Student: What is the target, and where does the binder sit?

Tutor: It is an antibiotic biosynthesis monooxygenase from Bacillaceae. A 64-residue minibinder lies across a site formed by a helical stretch, neighbouring strands and their loops.

Student: The target sequence is: MITVLFEYKFEKKFLEDFKSRLKKSADPKFNSEPSNIGMNFMQREDEQNYYINLFIKYRSIEEYEERTRFERSQVEWNETWFSNDITHELLSVTIWKDFSPMS

The starting binder is: MNFEVDLDASTEELEESLRRASAEAEALEADPERAGEFEGVMLGVELQQGRVRLQREIERRAAQ

This is the structural model for those sequences.
Amino acid sequence: MITVLFEYKFEKKFLEDFKSRLKKSADPKFNSEPSNIGMNFMQREDEQNYYINLFIKYRSIEEYEERTRFERSQVEWNETWFSNDITHELLSVTIWKDFSPMS
Amino acid sequence: MNFEVDLDASTEELEESLRRASAEAEALEADPERAGEFEGVMLGVELQQGRVRLQREIERRAAQ
């Protein structure tokens, strides 16, 4: 089990742009095997910006990489998230493994 | 808000979770003001993805 954390930042005036991109990316045409097994958003804000943490859980790194490869093979996916007209910033992408220390 | 597939859940439990997620998705669609707010958009994405995950696992079990 792994969790991939995507951290986004954008100015509040661009909220509708980010909402639109989220909706586009949820289109079933971008779904594939292997699928994620969990998704959760968290948000915070300051006076100028929204900050979004997107946590996506996968069974393994290999499943995450296969799903990502499928997504990025599609022109419309890349236009949604990687085009020159994006108004948000992807601050980081980090991979977290389940950890259960002996106690 | 977190729609995780519980790999230890029974198929009956997964089907109940799918029914709940579908009902919540319908309730969200019936309330355009709520659905248009940022929290509503995020919830809609979570529900859509959660229903896909649940449906796929139920189908995987049925094919075994």

How should I read the comparisons?

Tutor: Every structure and effect on binding here comes from computation, not experiment. Each trial mutates the best binder so far, called the reference. Mutated residues are the binder's, and the partners they touch are the target's.

Student: What does E4Y+F38H do?

Tutor: E4 forms a salt bridge with K57, while F38 nestles among F10, L15, F18, K19, Q43 and I52. The variant underperforms in silico and cannot be placed reliably. Losing the charge pair or putting a polar ring in a greasy pocket could be responsible.

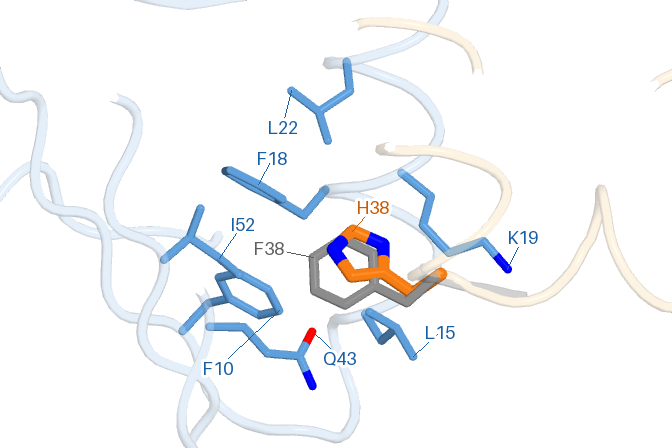
F38H overlaid on the reference pose, with the old side chain gray, the new one orange, and target residues including L15, F18 and I52 blue. Dashes in these pictures mark polar contacts in a single prediction; the discussion ignores those that don't recur across predictions.

Student: And F38D+E46F?

Tutor: F38 occupies that pocket, and E46 touches N40 and F41, hydrogen bonding to the latter's backbone. This pair underperforms badly, leaving the pose uncertain. Burying a charge and removing that bond are both plausible costs.

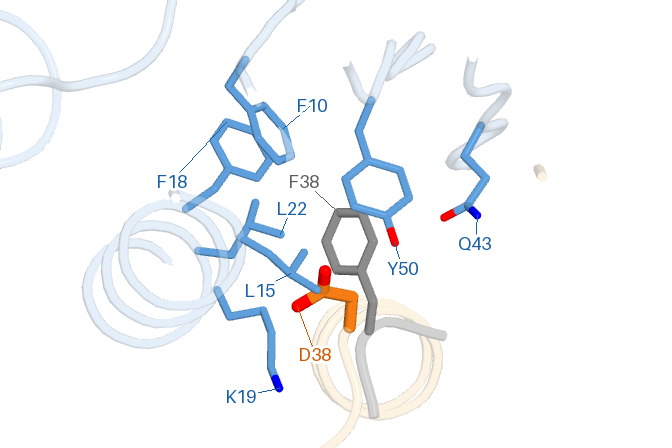
F38D overlaid on the reference pose near target L15, K19 and Y50.

Student: What about F38V alone?

Tutor: Replacing the same pocket ring with valine underperforms. No dependable pose emerges, but valine may be too short, and it suits helices poorly.

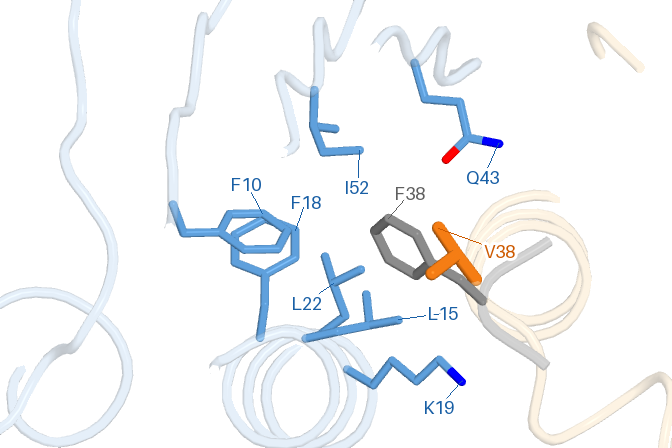
F38V beside target L15, F18 and I52.

Student: And F38L?

Tutor: Exchanging that ring for leucine outperforms by a wide margin in silico and becomes the reference. L38 touches L15, K19 and Y50, while the binder's M42 gains Q43 and I52. Leucine probably supplies nonpolar reach while letting the helix settle better.

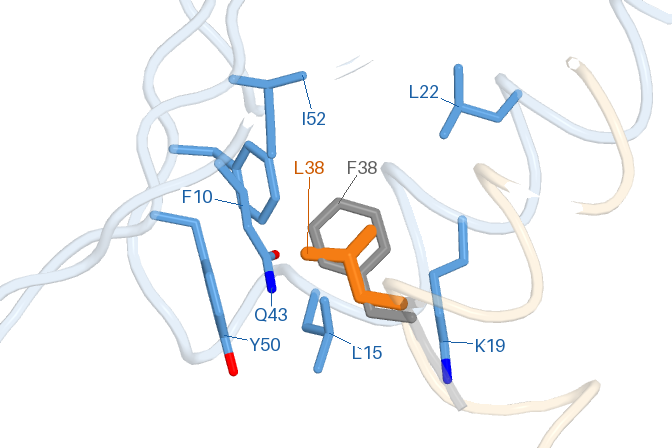
F38L among target L15, K19 and Y50.

Student: How does E4M+R53H fare?

Tutor: E4 now touches G38 as well as K57, and R53 hydrogen bonds to N36 and lies against I37 and G38. The variant underperforms. M4 touches target M1 and K57 with no salt bridge. H53 bonds to N36 but leaves I37 and G38, and the binder's R56 loses its bond to S35. Any of these losses might matter.

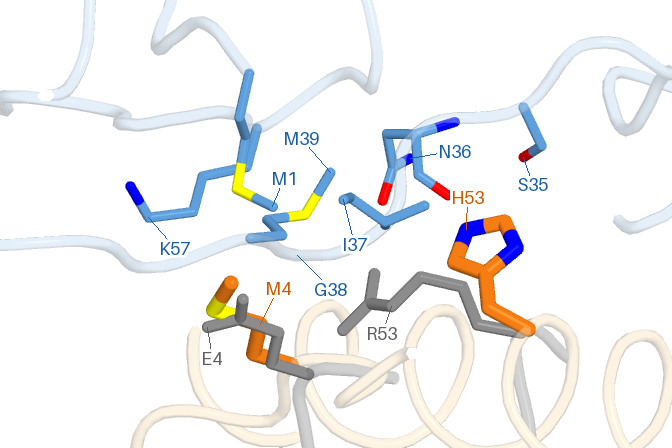
E4M+R53H near target M1, N36 and K57.

Student: What about E4D+L7M?

Tutor: E4 pairs with K57, and L7 only grazes R59. Predicted binding is about level, so the reference stays. D4 keeps the salt bridge and adds a bond to the M39 backbone, while M7 remains peripheral. Preserving the charge may be enough here.

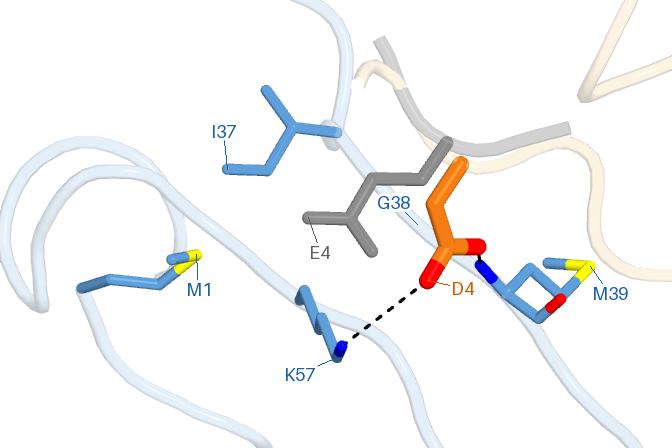
E4D beside target G38, M39 and K57.

Student: And V45N+R53N?

Tutor: V45 rests against L22, A26 and F41, and R53 bonds to N36. The pair outperforms in silico, and both mutations carry forward. N45 hydrogen bonds to the L22 backbone, and N53 to S35 and to both the side chain and backbone of N36. Short amides seem to fit these polar groups, though neither mutation can be credited separately.

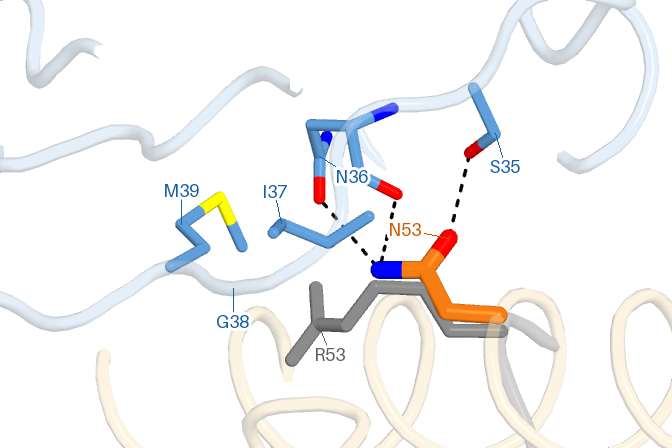
R53N beside target S35, N36 and I37.

Student: What happens with N2R+N53R?

Tutor: N2 only brushes M39 and N40, whereas N53 holds those bonds to S35 and N36. The variant underperforms sharply and has no trustworthy pose. Disrupting that network is a possible cause, but earlier designs accommodate R53, so R2 may contribute.

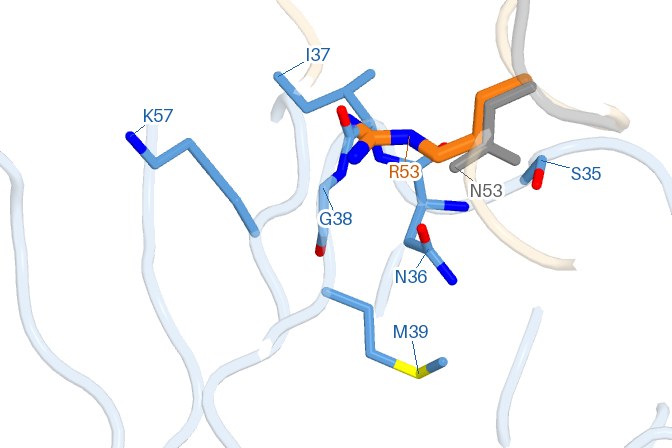
N53R overlaid on the reference pose near target S35 and N36.

Student: And E37F+V41R?

Tutor: E37 hardly reaches K19, while V41 sits against K19, L22 and K23. This underperforms heavily. Its placement is unresolved, but an arginine between two target lysines would probably bring crowding and repulsion.

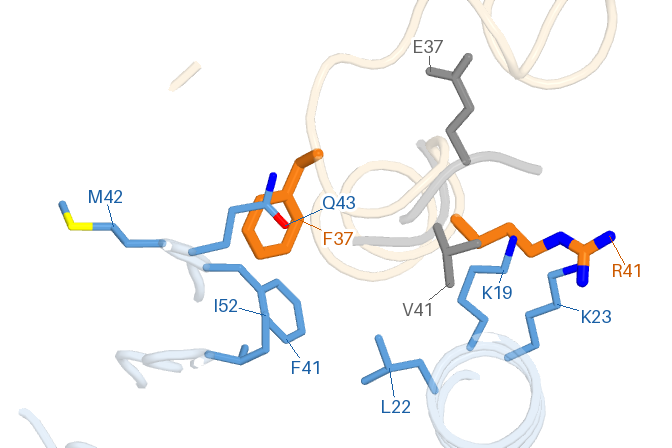
E37F+V41R overlaid on the reference pose near target K19, L22 and K23.

Student: What does M1I+E46D do?

Tutor: The binder's M1 skims N40, and E46 touches N40 and bonds to the F41 backbone. In silico, the pair underperforms by a lot. I1 remains marginal, while D46 touches F41 but loses the bond and the N40 contact. Aspartate is probably one carbon too short.

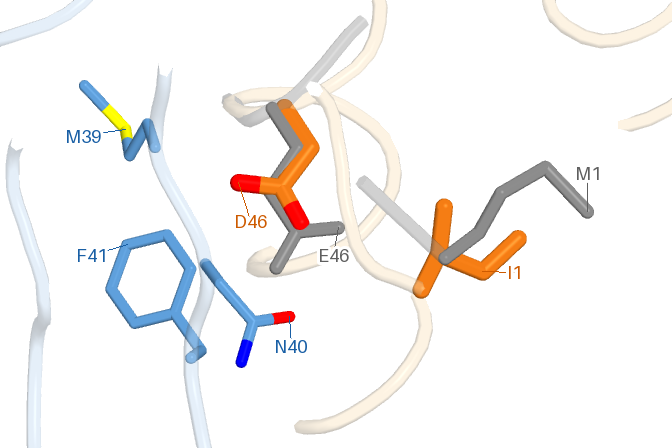
M1I+E46D beside target M39, N40 and F41.

Student: How about Q49N?

Tutor: Q49 bonds to N31 and S35 and leans on N36 and M39. The result is essentially a tie, leaving the reference unchanged. N49 bonds to N36 instead and keeps M39, while the binder's R56 gains a bond to S35 and loses its E33 salt bridge. These exchanges may cancel.

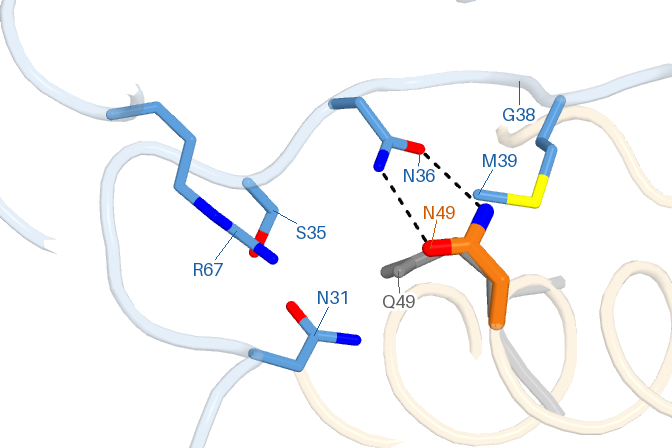
Q49N among target N31, S35, N36 and M39.

Student: And L7F+E57Y?

Tutor: L7 now touches target M1 and R59, and E57 forms a salt bridge with R59. The variant underperforms. F7 adds contact with I37, but Y57 finds no lasting partner, so the lost charge pair may outweigh the extra packing.

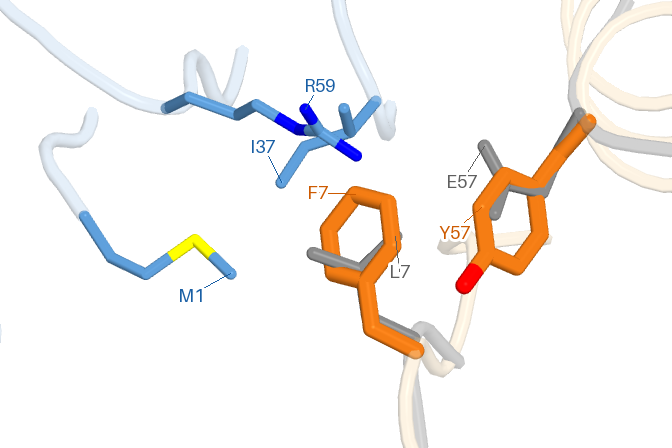
L7F+E57Y near target M1, I37 and R59.

Student: What about M42D+N53Q?

Tutor: M42 lies against F41, Q43 and I52, and N53 bonds to S35 and N36. This combination underperforms severely, with no reliable pose. Charge in a largely nonpolar patch could hurt, as could an amide too long for its partners.

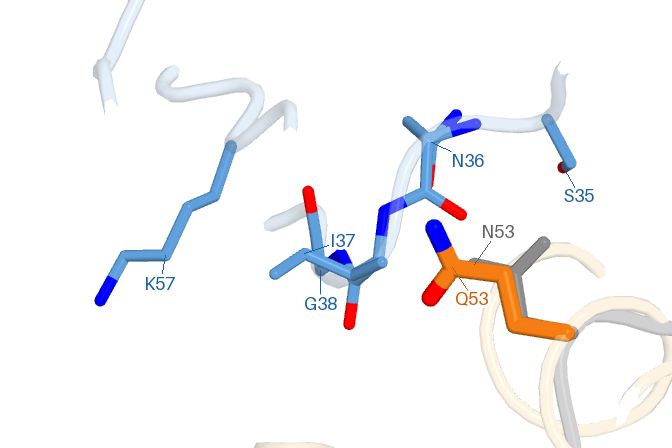
N53Q overlaid on the reference pose near target S35 and N36.

Student: How does Q49N+V52G fare?

Tutor: Q49 bonds to N31 and S35, and V52 rests on N31. Together the mutations outperform in silico and give the new reference. N49 again bonds to N36, G52 scarcely meets N31, and the binder's Q48 and R56 gain hydrogen bonds with N31. Since Q49N alone ties, V52G appears to make the difference, at least alongside N49, perhaps by making room for the target loop.

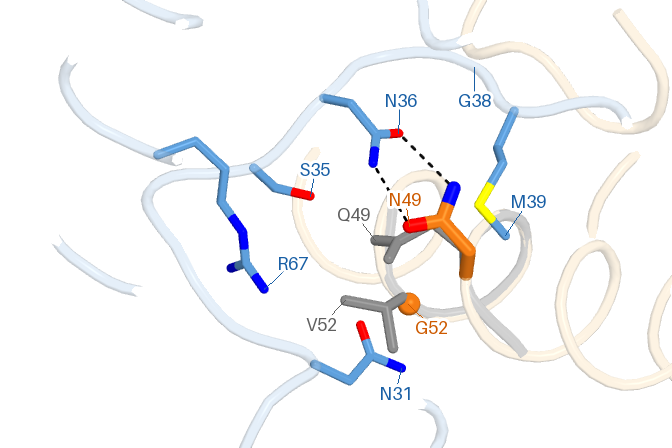
Q49N+V52G near target N31, N36 and M39.

Student: And L38Q?

Tutor: L38 contacts L15, K19 and Y50. Glutamine underperforms it by a large margin. Q38 keeps L15 and K19 and bonds to Q43, but loses Y50. The new bond probably cannot repay the cost of taking an amide out of water.

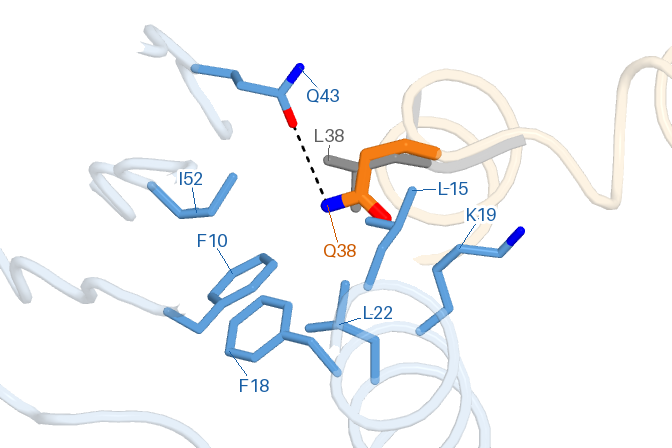
L38Q among target L15, K19 and Q43.

Student: What does E37W+N45E do?

Tutor: E37 is at the fringe of K19, while N45 bonds to the L22 backbone and touches F41. The pair greatly underperforms. W37 makes no stable contact. E45 touches L22 and A26 and bonds to the K23 backbone, while the binder's Q48 and R56 lose backbone-mediated bonds with N31. The longer, charged side chain may unsettle the helix's fit.

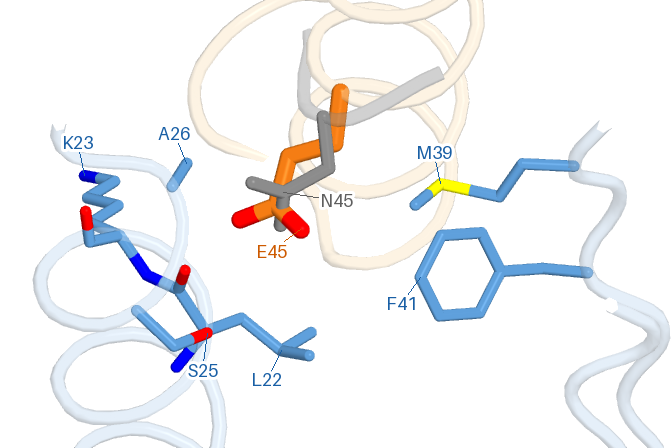
N45E beside target L22, K23, A26 and F41.

Student: And E39Q+R56Q?

Tutor: E39 only grazes Q43, whereas R56 bonds to N31 and S35 and lies along S32 and E33. In silico this underperforms strongly, and its pose is uncertain. Glutamine may be unable to span the loop as arginine does, although E39Q could share the blame.

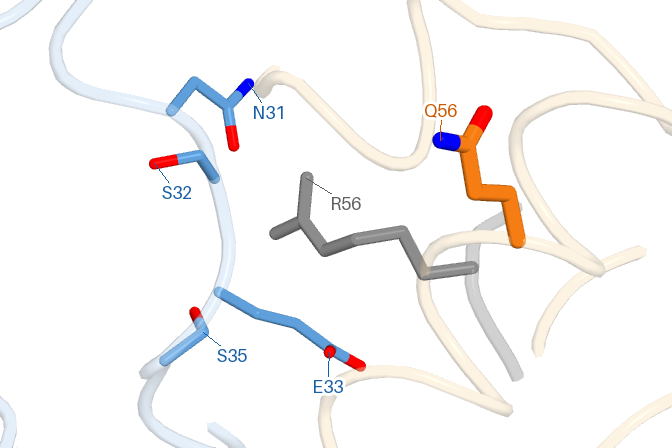
R56Q overlaid on the reference pose near target N31, S32, E33 and S35.

Student: Which design ranks highest overall?

Tutor: The one carrying F38L+V45N+Q49N+V52G+R53N, which far outperforms the start in silico and has a confidently predicted interface. Its sequence is: MNFEVDLDASTEELEESLRRASAEAEALEADPERAGELEGVMLGNELQNGRGNLQREIERRAAQ

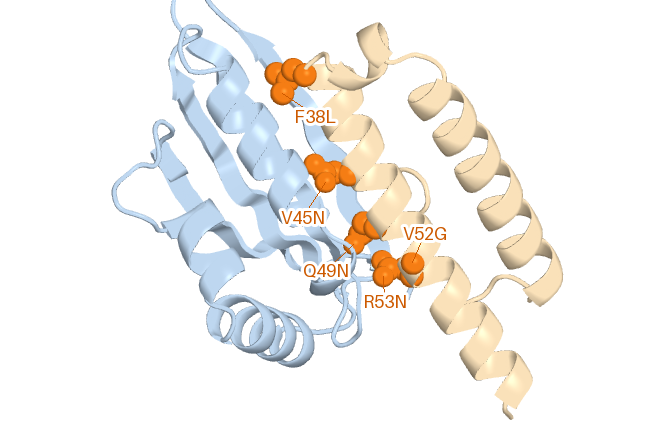
The final complex, with the target pale blue, the binder pale orange, and side chains that differ from the start as orange spheres.

Student: So what does this target want from a binder?

Tutor: The predictions favor a nonpolar patch at binder positions 38, 41 and 42. The clearest evidence is at 38, where leucine beats phenylalanine, valine and glutamine. Support elsewhere comes mostly from paired mutations and is less certain.

Along the binder's helix, they favor short amides at 45 and 53, glutamate at 46 to reach the target's F41 backbone, either amide at 49, glycine at 52 alongside N49, and arginine at 56 against the target loop. Acids at binder positions 4 and 57 pair with target K57 and R59. The predictions argue against polar or charged groups in the nonpolar patch, shortening 46, lengthening 45 or 53, and giving up those salt bridges.